Student: The target is a 3-hydroxyisobutyrate dehydrogenase-like NAD-binding domain-containing protein from Microbacteriaceae: MKLAVNLYLNSMLAALAEAVHFADGGGLDLEAFRHAIDSGQLASDLTRVKIPKLIGRDFAVQAATSDAYTSTRLIADEARAVGVATPMLDLSSELYRESLALANDREDMVAVIEAIEARTRSASEVTAVR

The starting design is a 68-residue minibinder: PPYTEEEFGEKFGFRVMPANLDPDDPRLARYQELIGQARDAFRAGDDARGEELSDQSVDVIKEIRAAN

In silico complex, binder last:
Amino acid sequence: MKLAVNLYLNSMLAALAEAVHFADGGGLDLEAFRHAIDSGQLASDLTRVKIPKLIGRDFAVQAATSDAYTSTRLIADEARAVGVATPMLDLSSELYRESLALANDREDMVAVIEAIEARTRSASEVTAVR
Amino acid sequence: PPYTEEEFGEKFGFRVMPANLDPDDPRLARYQELIGQARDAFRAGDDARGEELSDQSVDVIKEIRAAN
Repeated sequence: MKLAVNLYLNSMLAALAEAVHFADGGGLDLEAFRHAIDSGQLASDLTRVKIPKLIGRDFAVQAATSDAYTSTRLIADEARAVGVATPMLDLSSELYRESLALANDREDMVAVIEAIEARTRSASEVTAVR
Repeated sequence: PPYTEEEFGEKFGFRVMPANLDPDDPRLARYQELIGQARDAFRAGDDARGEELSDQSVDVIKEIRAAN
């Protein structure tokens, strides 16, 4: 039960960070994004805590990036043992590993947005060189 | 008000370690050492070593959880 709930939490936070990055990259007002989530059916106690941290770039630890990464690895091992595919978890695990490699290990899991931003910079560099 | 790491773990149930783990448990120190070494390997571009150290860190977590 706990591993399944944490699968969702880990994947959800990676997706939330991606959504904030997408809104920012498209030139949208991030406070308007926060309001759209907070006023709708997707709001939760978790989004109300984490969206302000993403927008404000407040990476003070609440759930360490190292623990998020290890959690995804523990869950992936269980999924392999029972023969269940976890494509969203697997992608989230890659992002948390990339964030860990940016030395975010003792910053909050929302710092995973920096791994996503790094992917955008790499894509832009390839396009610019062409 | 901002949640501390402990408060967040309690509120949302996000913990790698059991809540009742002795903070002086040597396996906790071993986990922290292994994941730090994995971080350093990934930062150096040695992905194979980083993955190996990550696997070892997960094995320590499994030992802690099994003892609980």

How does it sit?

Tutor: Every structure and outcome here is a model prediction, and experiments might show something different. The binder has three helices. Around the first, Tyr3, Phe8 and Phe12 cover target Leu46, Val49 and Gln62, while the following loop lays Phe14 and Val16 beside target Asp67. The second helix reaches target Thr70 and Leu100, and the third forms salt bridges with target Arg73, Asp77 and Arg97. Each design is compared with the best so far, the reference.

Student: What do Ile35Leu, Lys62Glu and Arg65Lys do?

Tutor: They come out about level in the prediction, so the start remains the reference. Leu35 touches target Ser66 and Tyr69 as isoleucine did. Glu62 gives up the salt bridge to target Asp77, and Lys65 only grazes target Leu74, suggesting that this end of the third helix tolerates change.

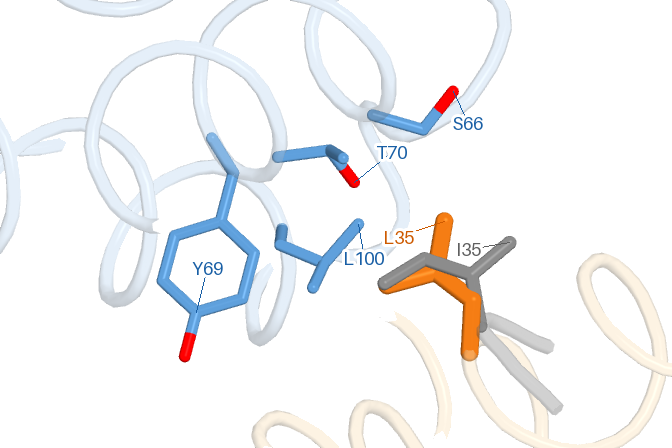
Ile35Leu near target Ser66, Tyr69, Thr70 and Leu100, with the old side chain gray, the new one orange and target residues blue. Each close-up shows one of several predicted models, with close polar atoms joined by dashes; the text follows the consensus of the predictions, so the two can differ.

Student: And Phe8Arg, Phe14Leu and Tyr31Ala?

Tutor: That design is computed to be strongly unfavorable. Arg8 abandons the target patch around Leu46 and Ala63, and Ala31 cannot make tyrosine's hydrogen bonds to target Asp67 and Thr70. The binder shifts, moving Leu14 over to target Leu46 and Lys50. Three aromatic rings go at once, so their contributions cannot be separated.

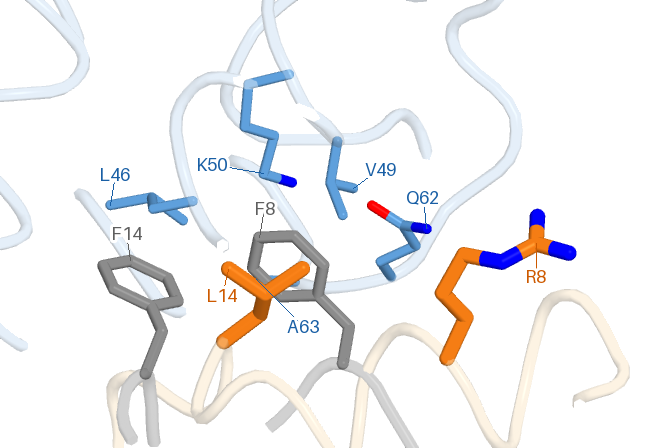
Phe14Leu and Phe8Arg near target Leu46, Lys50 and Gln62, with the old binder overlaid on the new pose.

Student: How about Lys11Asn, Phe42Ser and Lys62Arg?

Tutor: They come out far behind in the prediction. Asn11 loses the salt bridge to target Asp45. Where phenylalanine covered target Arg97, Leu100 and Ala101, the small Ser42 reaches only Ala101. Arg62 still pairs with target Asp77, but approaches target Arg73 and Arg80, which may repel it.

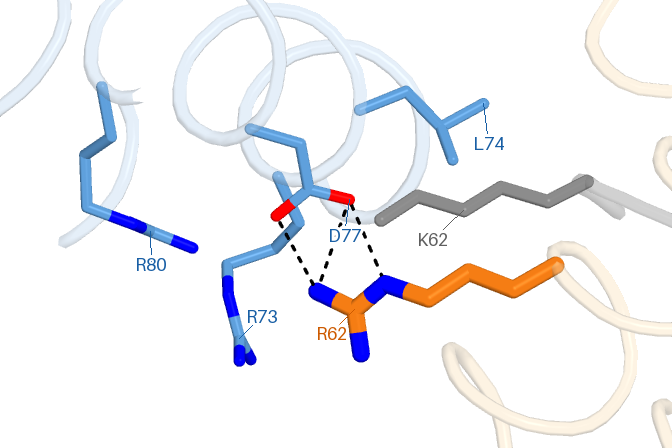
Lys62Arg among target Arg73, Leu74, Asp77 and Arg80.

Student: What happens with Pro1Ser, Phe14Tyr and Leu21Val?

Tutor: The combination is computed to be favorable and becomes the reference. Tyr14 keeps contact with target Leu9 and Ala63, trades Asp67, Ala68 and Ser71 for Asn6 and Asn10, and hydrogen-bonds to Asn10. Ser1 adds a hydrogen bond to target Gln62, which proline lacked; position 21 stays off the interface. Either new bond could help.

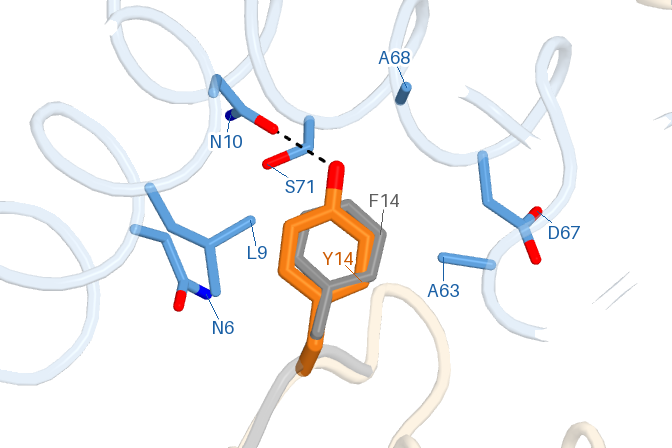
Phe14Tyr beside target Asn6, Leu9, Asn10 and Ala63.

Student: From there, what of Val16Ile, Ile35Met and Asp47Lys?

Tutor: This design comes out ahead in the prediction, and all three mutations carry forward. Ile16, one carbon larger, adds target Thr70 to valine's contacts with Asp67 and Ser71. Met35 leaves target Tyr69 for Ser66 and Leu100, while binder Tyr31 gains hydrogen bonds to the target backbone. Lys47 has no lasting contact. A closer fit in the middle is a plausible reason.

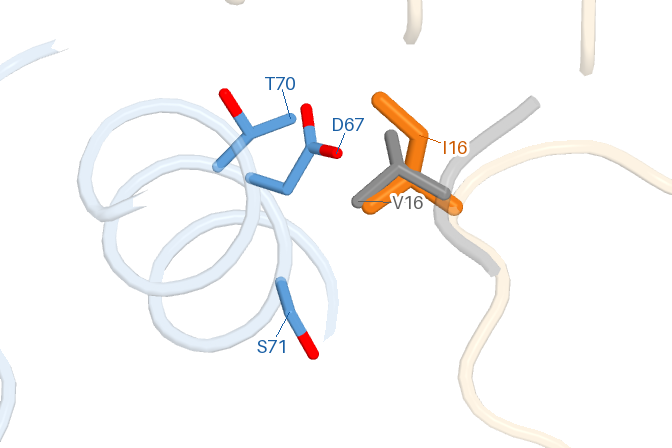
Val16Ile against target Asp67, Thr70 and Ser71.

Student: Suppose it takes Glu10Leu, Pro18Ile and Asp55Arg?

Tutor: It falls far behind in the prediction. Asp55 had a hydrogen bond to target Tyr69 and a salt bridge to target Arg73; arginine makes neither, probably because its charge is reversed. The pose changes, with Ile18 meeting target Asp67 as binder Ile16 loses it. Position 10 touches nothing either way.

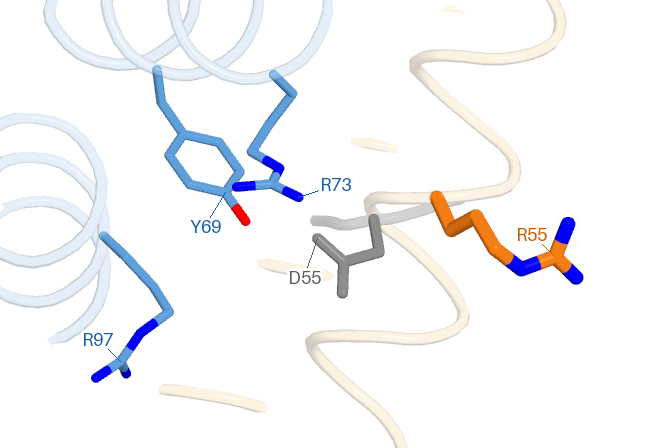
Asp55Arg with target Tyr69, Arg73 and Arg97.

Student: What about Gln32Lys, Arg39Tyr and Arg65Met?

Tutor: These are computed to be unfavorable, so the reference stands. Tyr39 lies against target Ser66, Leu100 and Asp105, but cannot replace arginine's salt bridge to Asp105. Lys32 loses glutamine's faint contacts, and Met65 loosens from target Leu74. Binder Tyr31 also sheds several hydrogen bonds, which may matter as much.

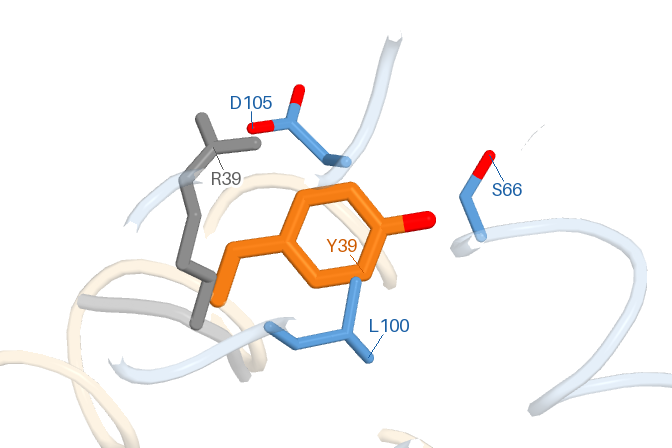
Arg39Tyr near target Ser66, Leu100 and Asp105, with the old binder overlaid on the new pose.

Student: Take Tyr3Leu, Phe8Arg, Phe42Tyr and Glu51Arg.

Tutor: Together they are computed to be very unfavorable. Leu3 and Arg8 both let go of the target patch around Gln62, and the binder moves. Arg51 puts a positive charge near target Arg73 and Arg80. Tyr42 gains a hydrogen bond to target Tyr69, but any benefit is hidden by the rest.

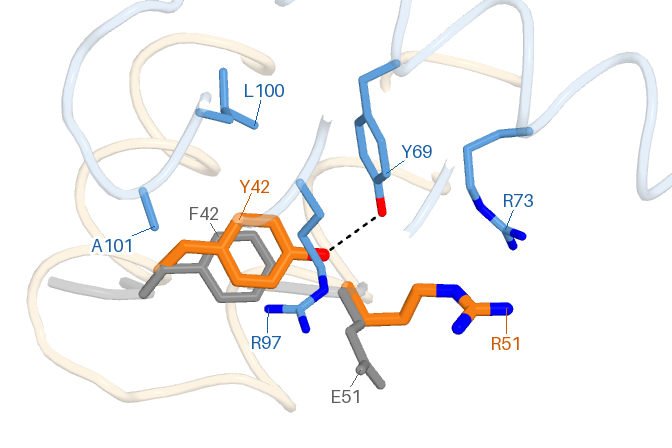
Phe42Tyr and Glu51Arg near target Tyr69, Arg73 and Arg97, with the old binder overlaid on the new pose.

Student: And Tyr3Lys, Phe12Asn, Gly13Ser and Phe42Ile?

Tutor: The prediction puts that design far behind. Lys3 loses target Val49 and Gln62, Asn12 hardly reaches target Leu46, and Ile42 keeps target Ala101 but not Leu100. Ser13 brushes target Asn6 just as glycine did. The broad rings probably covered these surfaces better than their replacements can.

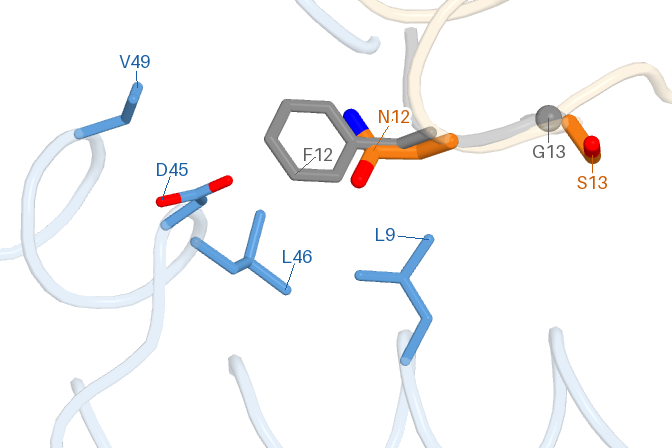
Phe12Asn and Gly13Ser near target Leu9, Asp45, Leu46 and Val49.

Student: How do Tyr14His, Gln32Asn and Asp55Asn fare?

Tutor: They come out behind in the prediction. His14 preserves the hydrogen bond to target Asn10, though its smaller ring no longer rests on Asn6 or Asn10. Neutral Asn55 loses aspartate's bonds to target Tyr69 and Arg73, and Asn32 makes no contact. Keeping the Asn10 bond is apparently not enough.

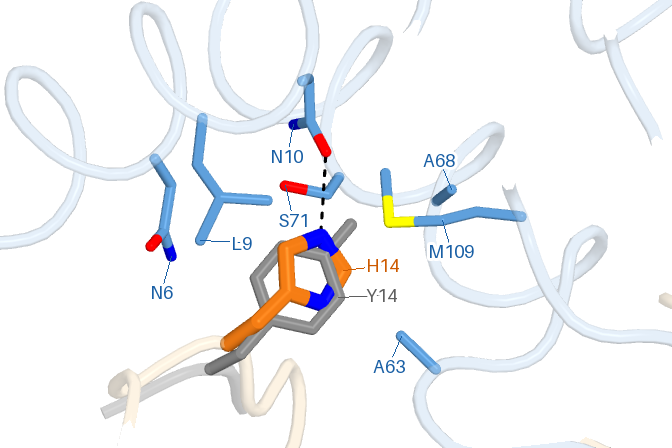
Tyr14His with target Asn6, Leu9, Asn10 and Ala63.

Student: What follows from Phe8Asn, Ile16Lys and Arg43Lys?

Tutor: The result is computed to be heavily unfavorable. Asn8 and Lys16 both lose their hold, whereas Lys43 keeps arginine's contact with target Ala103. Lysine might seem a partner for target Asp67, but no salt bridge forms. Lost nonpolar packing at 8 and 16 is the likelier cause.

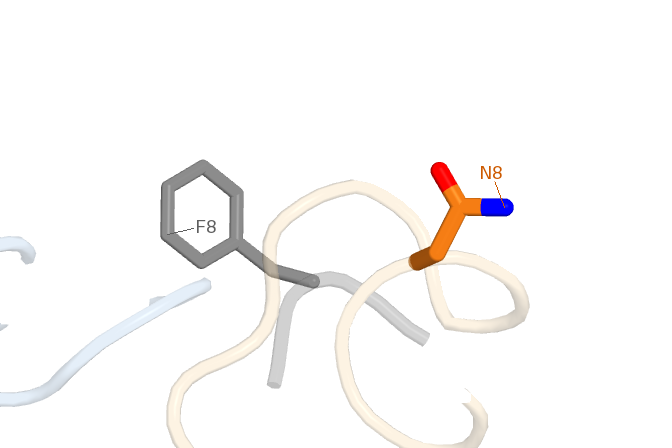
Phe8Asn, with the old binder overlaid on the new pose and no target residue near enough to draw.

Student: What if the mutations are Tyr3Leu, Phe8Arg and Lys11Ile?

Tutor: That design comes out a long way behind in the prediction. Arg8 takes up the salt bridge to target Asp45 that position 11 loses, and touches target Val49. However, it drops all of phenylalanine's contacts, and Leu3 detaches too. A replacement charge pair seems a poor trade for two rings.

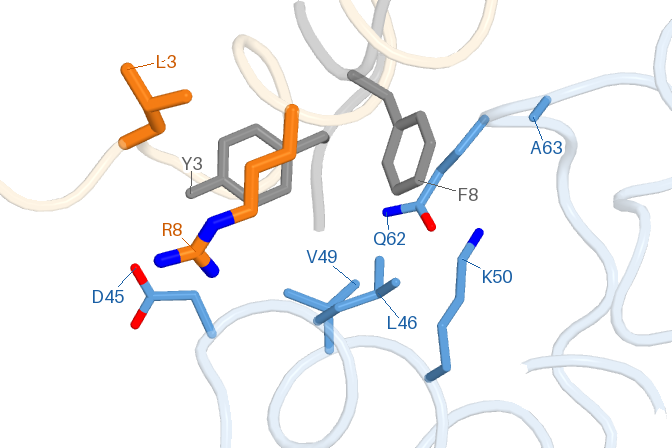
Phe8Arg and Tyr3Leu near target Asp45, Leu46, Val49 and Gln62.

Student: And Phe12Ala, Tyr14Ile and Asp55Arg?

Tutor: They are computed to be strongly unfavorable. Ala12 leaves target Asp45 and Leu46, Ile14 loses the site around target Asn10, and Arg55 again finds no partner. The binder repositions, perhaps because anchors at both ends go together.

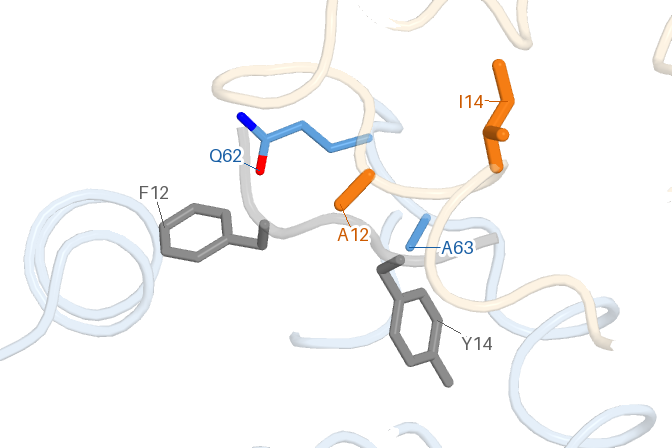
Tyr14Ile and Phe12Ala near target Gln62 and Ala63, with the old binder overlaid on the new pose.

Student: Where do Glu5Lys, Lys11Met, Phe12Ile and Tyr31Arg land?

Tutor: Far behind in the prediction. Arg31 looks well matched, pairing with target Asp67 and still hydrogen-bonding to Thr70. But Lys5 and Met11 forfeit salt bridges to target Arg106 and Asp45, Ile12 retains only target Leu46, and the pose shifts. The first helix may bear most of the cost.

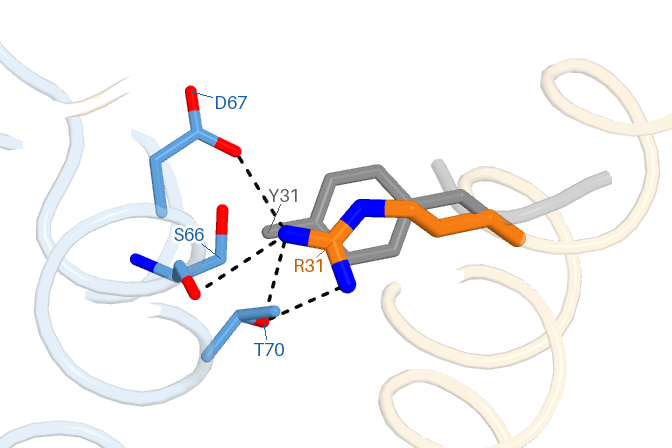
Tyr31Arg beside target Ser66, Asp67 and Thr70.

Student: What about Met17Tyr, Leu28Val, Gln32His and Ile61Val?

Tutor: This set comes out ahead in the prediction and becomes the reference. Positions 17 and 28 have no stable target contact before or after, and His32, like glutamine, only skims target Arg106. Val61 keeps target Thr70 but releases Leu74, which binder Lys62 now touches. These contacts do not explain the gain.

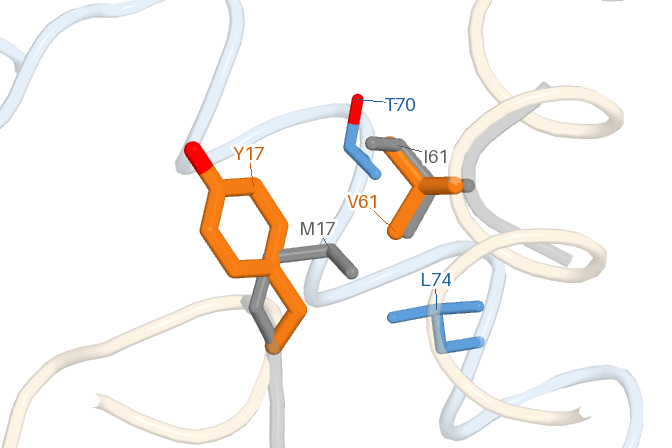
Ile61Val and Met17Tyr, with target Thr70 and Leu74.

Student: Then Glu5Gly, Tyr14Phe and Ile16Tyr?

Tutor: The design is computed to be very unfavorable. Gly5 loses the salt bridge to target Arg106, and glycine can loosen a helix. Without the hydroxyl, Phe14 cannot hydrogen-bond to target Asn10, and here it touches only Leu9. Tyr16 meets the same target residues as isoleucine, so its part is unclear.

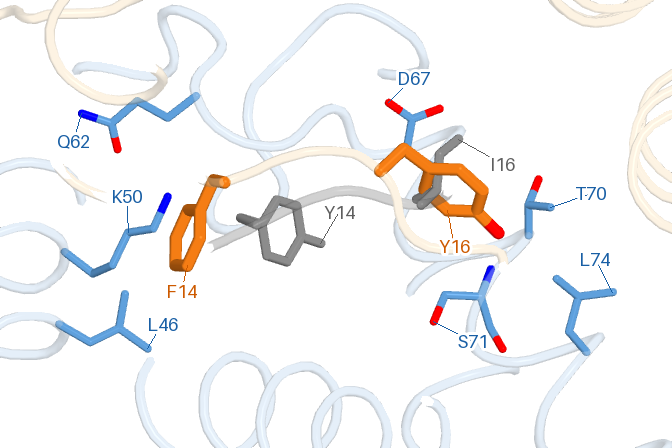
Tyr14Phe and Ile16Tyr, with target Leu46, Asp67, Thr70 and Ser71 and the old binder overlaid on the new pose.

Student: How about Tyr3Trp, Phe8Tyr, Ile16Thr and Arg43His?

Tutor: They come out far behind in the prediction. Trp3 spreads onto target Asp45 and Leu46, Tyr8 and Thr16 keep their predecessors' partners, and His43 trades target Ala103 for a hydrogen bond to Ala101's backbone. The contacts hardly account for so large a drop, though burying new hydroxyls could be costly.

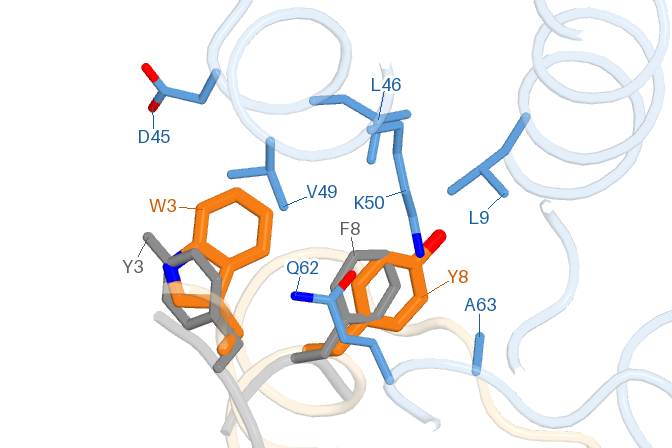
Phe8Tyr and Tyr3Trp near target Asp45, Leu46, Val49 and Gln62.

Student: And Glu5Asp, Lys11Gln, Tyr14Phe and Tyr31Phe?

Tutor: These are computed to be strongly unfavorable. The shorter Asp5 misses target Arg106, and neutral Gln11 leaves target Asp45. Phe14 packs widely and Phe31 touches target Thr70, but neither can make tyrosine's side-chain hydrogen bonds. Similar shapes apparently cannot make up for so many lost polar partners.

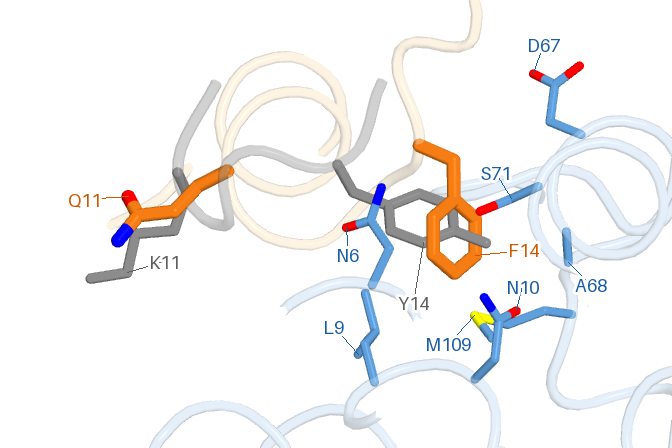
Tyr14Phe and Lys11Gln, with target Asn6, Leu9, Asn10 and Asp67.

Student: Which design is best overall?

Tutor: The one combining Pro1Ser, Phe14Tyr, Val16Ile, Met17Tyr, Leu21Val, Leu28Val, Gln32His, Ile35Met, Asp47Lys and Ile61Val. It comes out far ahead of the start in the prediction, with a confidently modelled interface: SPYTEEEFGEKFGYRIYPANVDPDDPRVARYHELMGQARDAFRAGDKARGEELSDQSVDVVKEIRAAN

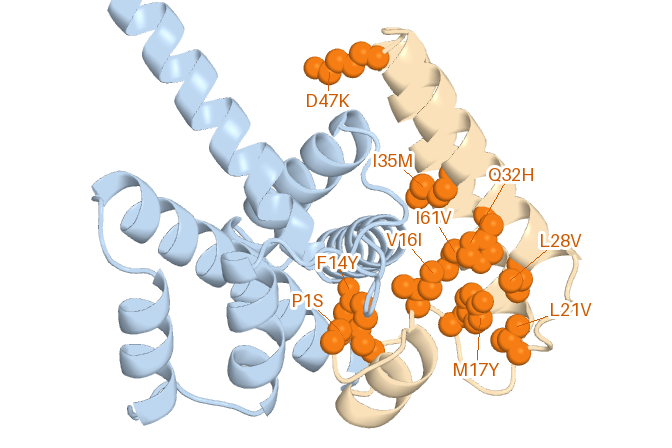
The final complex, with the target pale blue, the binder pale orange and side chains that differ from the start as orange spheres.

Student: So what does this target want from a binder?

Tutor: Mutations came in groups, so single positions are inferences. The predictions favor the binder's aromatic Tyr3, Phe8 and Phe12 over target Leu46, Val49 and Gln62, and Phe42 on target Leu100 and Ala101. They favor Tyr14 and Tyr31, whose rings pair with hydroxyls able to reach target Asn10, Asp67 and Thr70, with nonpolar Ile16 and Met35 nearby.

Charges should complement the target: binder Glu5, Glu51 and Asp55 face Arg106, Arg97 and Arg73, while binder Lys11 and Arg39 face Asp45 and Asp105. The predictions argue against replacing the rings with small or charged side chains, stripping the tyrosine hydroxyls, or placing positive charge near target Arg73.